Shaping a minibinder for a Pseudobutyrivibrio WXG100 protein

A tryptophan stands out on the helical binding site of this target, a WXG100 family type VII secretion protein from Pseudobutyrivibrio. It lies in a strip of leucines, isoleucines and methionines bordered by charged residues.

Target sequence: MAKAGMETDIVSDKLRDLVTKAGNLDDISTGVNNLAAPLSEAWGGADAAAAVDYINALSTKMASMSEEIMKIHGWAETTMNNYIDEANKGANAYE

Starting binder, 73 residues: ESLKEFLFDILDLIAEVFRTAGGKDLEKAESLAKNLNSKAQELSGVLSDEEQKRISEKAEEVIERLRKEAAKH

Backbone model:
């Protein structure tokens, strides 16, 4: 218990924030991607096709950023859980 | 709060978790910081050129902090 320290609580709060922010990026990515079809239908022509390509690429890059944030979240969660588990094993050894 | 500030917070989080857990597996922590920076550099149009430069500088600072922490062990 005492070995977990206040730093693990601060990290846990930040991890919840990461999940929320990654979800926001996914929502924005989806919203950006949803613009592609209306733009293609409304504009037509070569300039519209280039704009759709740019939007799709941007949406893909935003989704890729969200994936990286979720990898960092998973690593941090596993790392902190292992740290907490090692502290608890020490405590349980006296029971 | 801006995307740049959020990415700064994530980079700092990588260093904090690494330090708290005893500075183990430097290669993994470095990879996470480098990959986040790489994805940030792909987001022209969402991040300004100046923001991308600042994120790259922050990532290098964090990687150096990781290396210093690992060297303590």
């Amino acid at each position: 218990m005492a070995k977990a320290g206040m730093e693990t609580d601060i990290v846990s709060d930040k991890l919840r924030d990461l999940v929320t922010k990654a979800g926001n990026l996914d929502d924005i990515s989806t919203g950006v991607n949803n613009l592609a079809a209306p733009l293609s239908e409304a504009w037509g022509g070569a300039d519209a096709a280039a704009a759709v390509d740019y939007i799709n690429a941007l949406s893909t890059k935003m989704a890729s950023m969200s994936e990286e944030i979720m990898k960092i979240h998973g690593w941090a969660e596993t790392t902190m859980n292992n740290y907490i588990d090692e502290a608890n094993k020490g405590a349980n050894a006296y029971e | 709060e801006s995307l740049k500030e959020f990415l700064f917070d994530i980079l700092d989080l990588i260093a904090e978790v690494f330090r708290t857990a005893g500075g183990k597996d430097l290669e993994k922590a470095e990879s996470l910081a480098k990959n986040l920076n790489s994805k940030a550099q792909e987001l022209s149009g969402v991040l300004s050129d100046e923001e991308q430069k600042r994120i790259s500088e922050k990532a290098e600072e964090v990687i150096e902090r990781l290396r210093k922490e690992a060297a303590k062990h």

All structures and binding effects here are computed rather than measured, and may be mistaken. The binder's first helix runs from target L18 and I69 toward W75 and M80, while its second follows target W75, I72 and M65 toward K61. Each step makes substitutions in the baseline, the best binder so far.

The first step makes K28Q, N35R and A71E, and the predicted effect on binding is neutral. In the second helix, R35 adds a salt bridge to target E68, and Q28 rests against target W75 as the lysine does. Position 71, in the third helix, has no lasting contact. The added bridge brings no evident net gain, so the starting design stays.

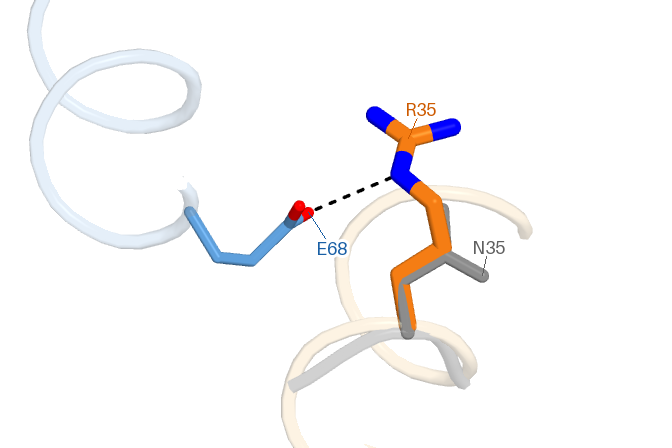
N35R beside target E68, with the old side chain gray, the new one orange and target residues blue. The close-ups each come from a single predicted structure, whose polar contacts are dashed; the text counts only contacts that most of the models share.

The next variant, with T20I, N35R and E42K, is predicted to bind better. In the first helix, I20 keeps the threonine's contacts with target M80 and Y83 and adds E7. R35 again bridges to target E68, while K42 largely withdraws from target K61. Replacing a hydroxyl with hydrocarbon plausibly suits the methionine and tyrosine, though its share is not isolated. All three substitutions enter the baseline.

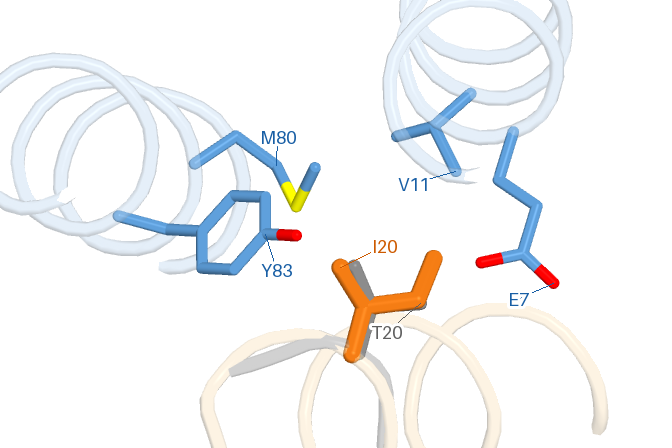
T20I among target E7, V11, M80 and Y83.

V17A with K42E is modelled as affinity-reducing. Binder V17 fits among target W75, A76, T79 and M80, of which alanine reaches only W75. E42 regains its contact with target K61, apparently too little to offset the missing methyl groups. Neither is kept.

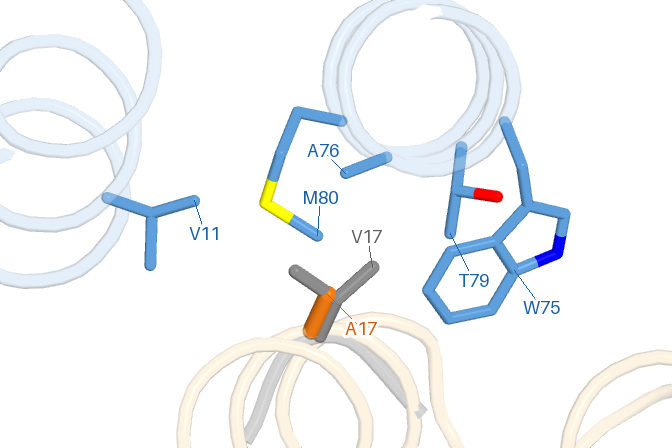
V17A facing target V11, W75, A76, T79 and M80.

For A29M with L43V, the computed effect is strongly unfavorable, and the baseline stands. No reliable bound arrangement emerges. In the baseline, loop residue L43 covers target K61, M62 and M65, and A29 grazes target W75. Valine may fall short, or methionine may crowd the tryptophan.

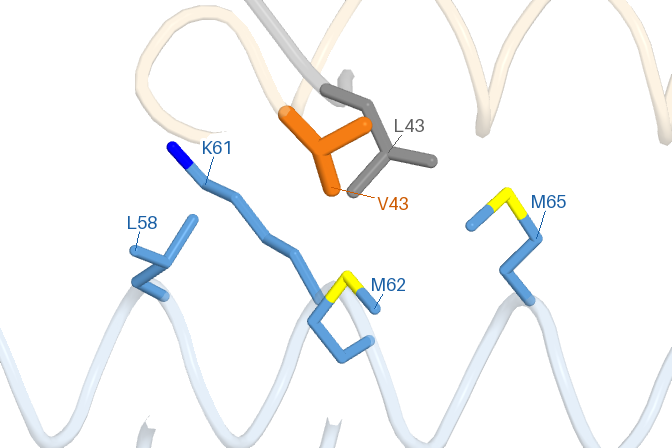
L43V near target L58, K61, M62 and M65.

The variant with I10V, A29L and L36K is expected to bind far worse and is dropped. It too cannot be placed with confidence. Binder I10 normally meets target L18, I69 and I72, and binder L36 meets target M65, E68 and I72. Burying a lysine there is probably costly, although shrinking position 10 or enlarging 29 could also matter.

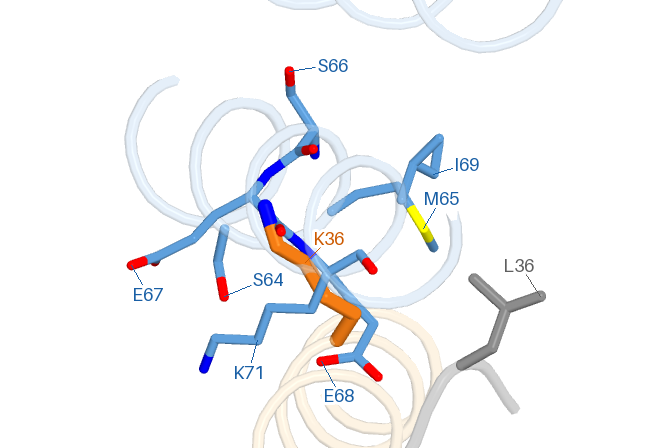
L36K overlaid on the earlier pose, near target M65, E68 and I69.

E1D, F6V and V17A together are predicted to be strongly affinity-reducing. D1 forms a salt bridge with target K21, but V6 loses the phenylalanine's contacts with target L18 and I69, and A17 again holds only target W75. A terminal charge pair seems a poor exchange for packing at two places along the first helix. The baseline stays.

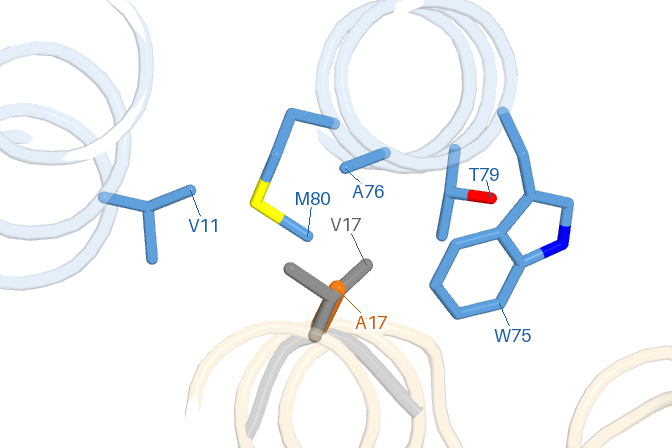
V17A with target W75, A76, T79 and M80.

D9S with E16L has a favorable predicted effect. Neither original acid has a lasting target contact. L16 now lies against target V11, as does binder V17, while S9 brushes target K14. The leucine probably extends the first helix's nonpolar face, though removing negative charge may also help. Both are carried forward.

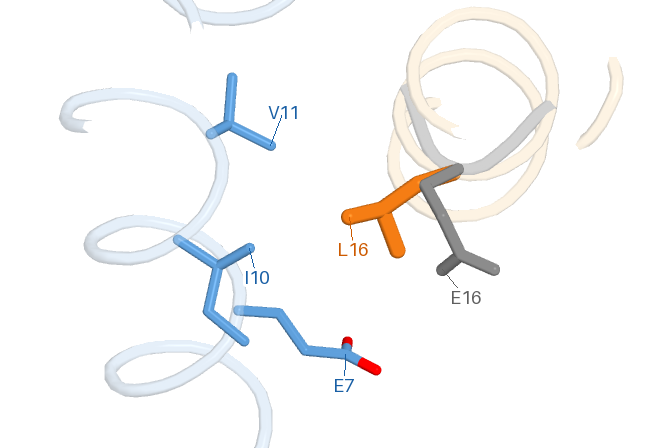
E16L beside target E7, I10 and V11.

With L13A and L36M, the design is expected to bind far worse. Binder L13 spans target V11, K14 and L18, whereas alanine only skims K14. M36 adds target I69, but binder E1 loses its bridge to target K21 and binder L43 loses target M62. A hollow at position 13 is a likely cause, and the pair is discarded.

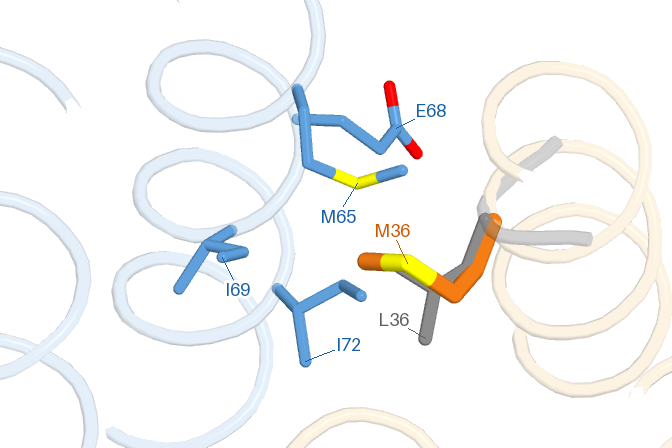
L36M among target M65, E68, I69 and I72.

Pairing L13A with V17A is computed to be sharply affinity-reducing. The complex has no dependable pose. These residues sit one helical turn apart and together cover target residues from L18 to M80, so trimming both presumably removes the middle of the interface. Neither is adopted.

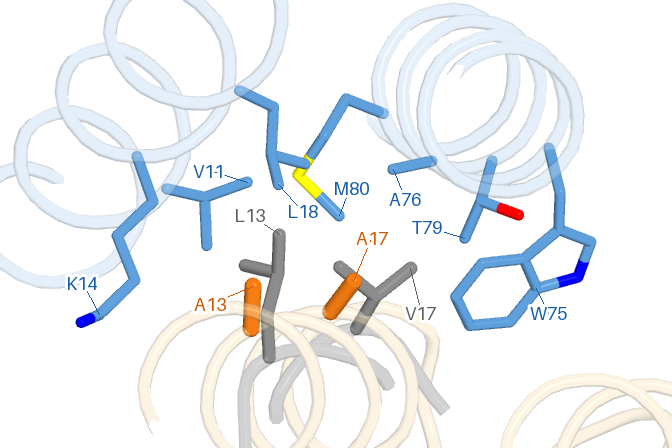
V17A and L13A facing target V11, K14, L18, W75 and M80.

The step combining L13I, L32M and R35Q is predicted to be highly unfavorable. I13 retains target K14 but loses V11 and L18, suggesting that branching matters even at equal size. M32 preserves the contacts with target I72 and W75, and Q35 still touches target E68 without the salt bridge. Either loss could contribute, and the baseline holds.

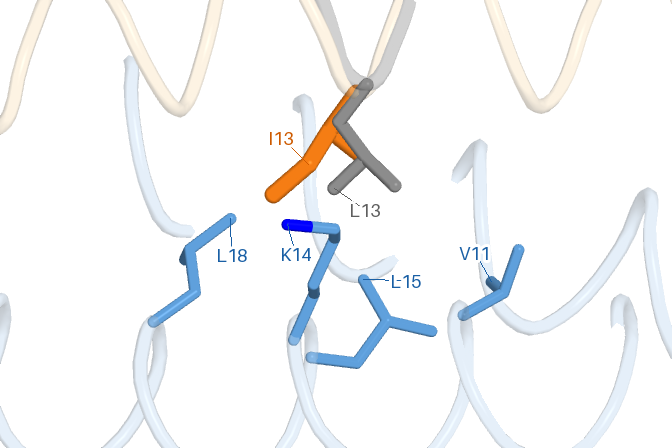
L13I beside target V11, K14, L15 and L18.

The I14M, K42I and L43R variant binds far worse in the prediction and is set aside. M14 keeps target I72 and W75, and I42 settles against target K61. R43, however, gives up target M62 and M65 and hardly reaches K61. Contacts shift elsewhere too, with binder L13 trading target L18 for L15. A charged group may be ill suited to the two methionines.

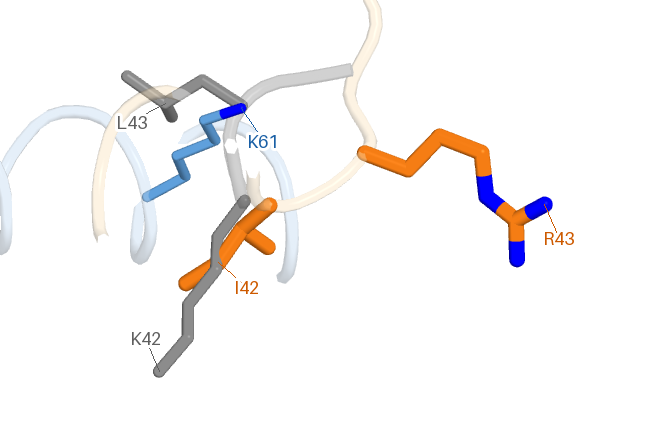
L43R and K42I near target K61, with the old binder overlaid on the new pose.

I10E, L16V and F18W are modelled as strongly affinity-reducing. E10 hydrogen-bonds to target H73 and leaves the L18, I69 and I72 cluster, as a carboxylate avoiding burial might. V16 scarcely reaches target V11, binder L13 loses target V11 and K14, and position 18 remains marginal to target W75. None is retained.

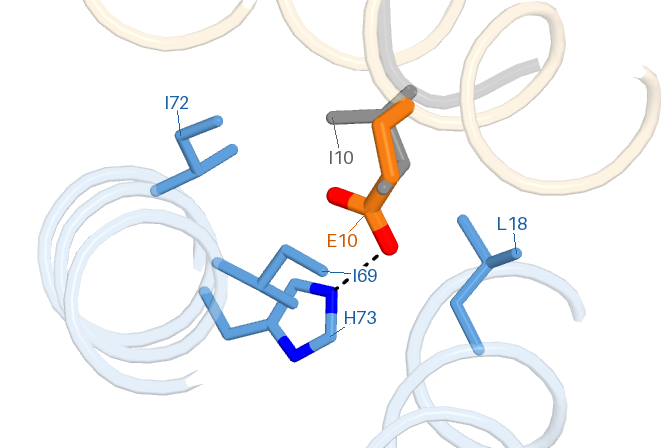
I10E among target L18, I69, I72 and H73.

For F18Q with K42D, the predicted effect is unfavorable, and the baseline is unchanged. Before and after, these positions only graze target W75 and K61, respectively. Binder A29 gains target W75 and binder L36 loses target E68, but the contacts offer no clear explanation.

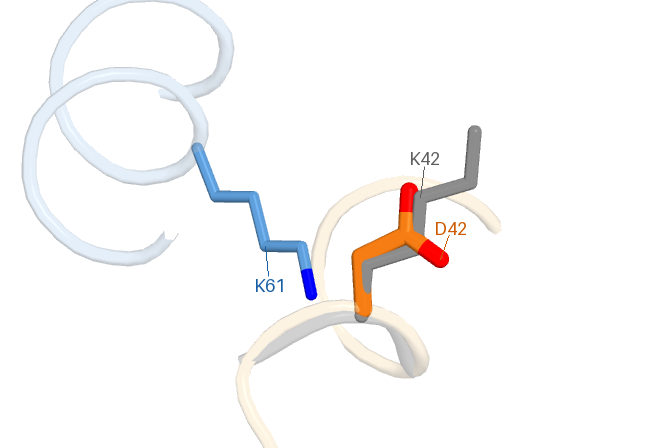
K42D beside target K61.

The variant carrying L7I, V46Y and E60K is expected to bind better. In the loop after the second helix, Y46 keeps the valine's contact with target L58, hydrogen-bonds to that residue's backbone and takes over target M62 from binder L43. I7 eases away from target M65, and position 60 has no lasting contact. Tyrosine's reach and hydroxyl are a plausible explanation, untested alone. All three join the baseline.

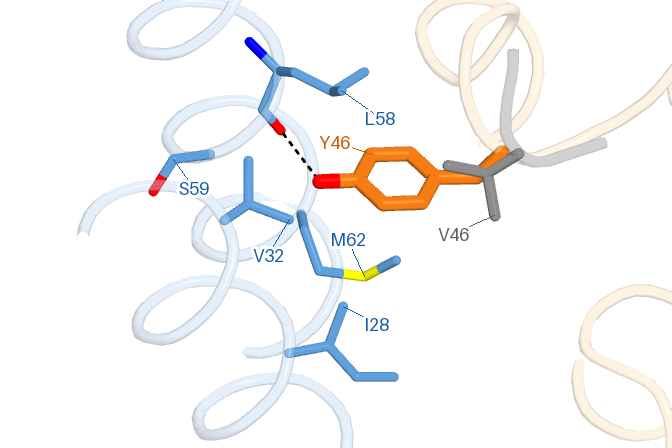
V46Y among target I28, V32, L58, S59 and M62.

F6D, I14E and R19Y are computed to be severely affinity-reducing and are dropped. No trustworthy pose is found. The acids replace side chains that cover target L18, I69, I72 and W75, and tyrosine cannot reproduce the salt bridge from binder R19 to target E7. Any of these could undermine the complex.

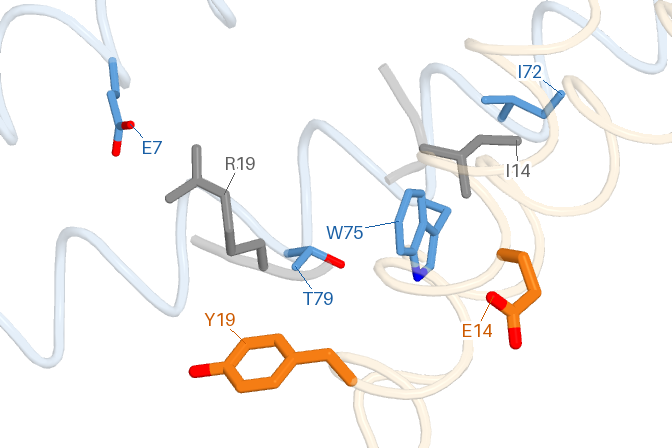
I14E and R19Y overlaid on the earlier pose, with target E7, I72, W75 and T79.

The predicted effect of L16E, L36I and K39E is very unfavorable. E16 trades contact with target V11 for a like charge near target E7, and binder L13 and V17 also lose V11. I36 keeps target M65 and I72, and E39 keeps the hydrogen bond to target S64, though it brings an acid against E68. The lost packing points tentatively to the first helix. The baseline stays.

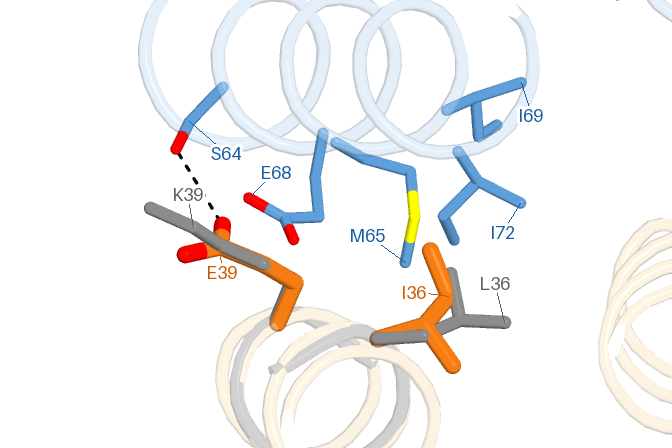
K39E and L36I facing target S64, M65, E68, I69 and I72.

With I10M and V17I, the design is predicted to bind far worse. Both new side chains touch the same target residues as before, so contacts do not explain the result. Perhaps these sites fit too closely for a longer chain or an extra methyl group. Neither is kept.

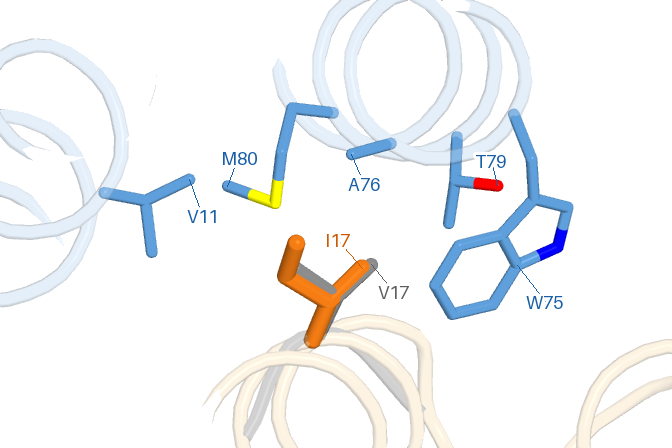
V17I among target V11, W75, A76, T79 and M80.

F6L with K42R is modelled as affinity-neutral, leaving the baseline in place. L6 keeps target K21 but loses L18 and I69, and R42 only brushes target K61, like the lysine. F6V loses the same contacts, so that loss alone probably does not explain its variant's poor showing.

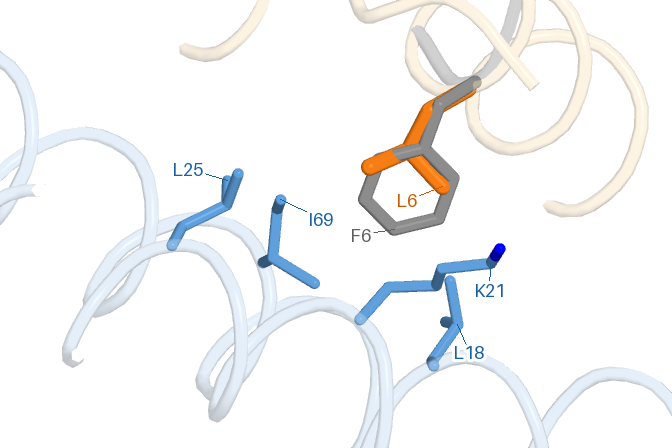
F6L beside target L18, K21, L25 and I69.

For I7L, L16I and K42S, the computed effect is strongly unfavorable. L7 recovers target M65, but I16 scarcely meets target V11, and S42 stays peripheral to target K61. Binder Y46 also loses both its packing and its hydrogen bond with target L58, and binder I20 loses target E7. Both ends of the interface appear to loosen, and the variant is dropped.

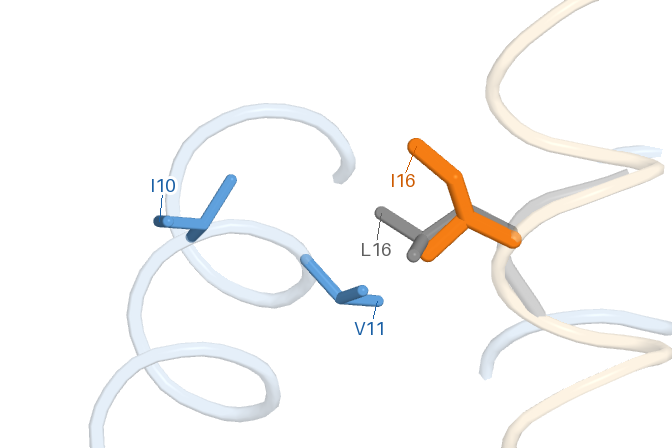
L16I near target I10 and V11.

The best design overall carries L7I, D9S, E16L, T20I, N35R, E42K, V46Y and E60K. It has a confidently modelled interface and is predicted to bind far better than the start.

Final binder: ESLKEFIFSILDLIALVFRIAGGKDLEKAESLAKRLNSKAQKLSGYLSDEEQKRISEKAKEVIERLRKEAAKH

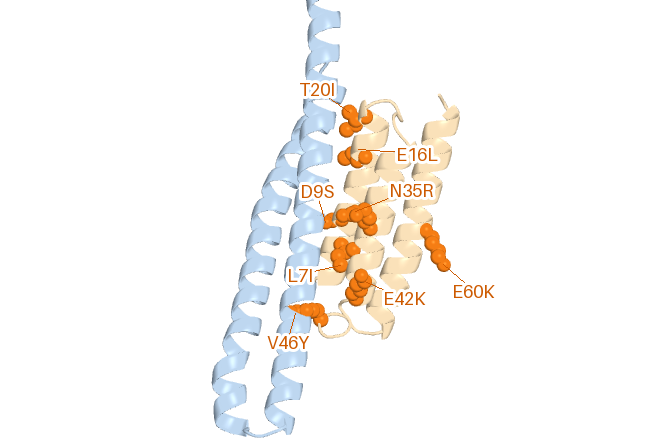
The final complex, with the target pale blue, the binder pale orange and side chains that differ from the start as orange spheres.

The predictions favor a closely fitted nonpolar core, although every step changes several residues and individual preferences remain inferences. Binder I10, L13, I14 and V17 cover the target strip from L18 and I69 to W75 and M80, supported by binder L32, L36 and L43 along target I72 and M65. Leucine is favored at 13 and valine at 17, while position 6 appears to accept phenylalanine or leucine.

Around that core, the predictions favor leucine at 16 against target V11, isoleucine at 20 against target M80 and Y83, and tyrosine at 46 against target L58 and M62. Arginines at 19 and 35 pair with target E7 and E68, though neither bridge shows a benefit on its own. They argue against charges at 10, 14, 36 or 43, an acid at 16, and alanine at 13 or 17. Even conservative swaps at 10, 13, 16 and 17 deserve caution, since this surface appears to select for shape as well as hydrophobicity.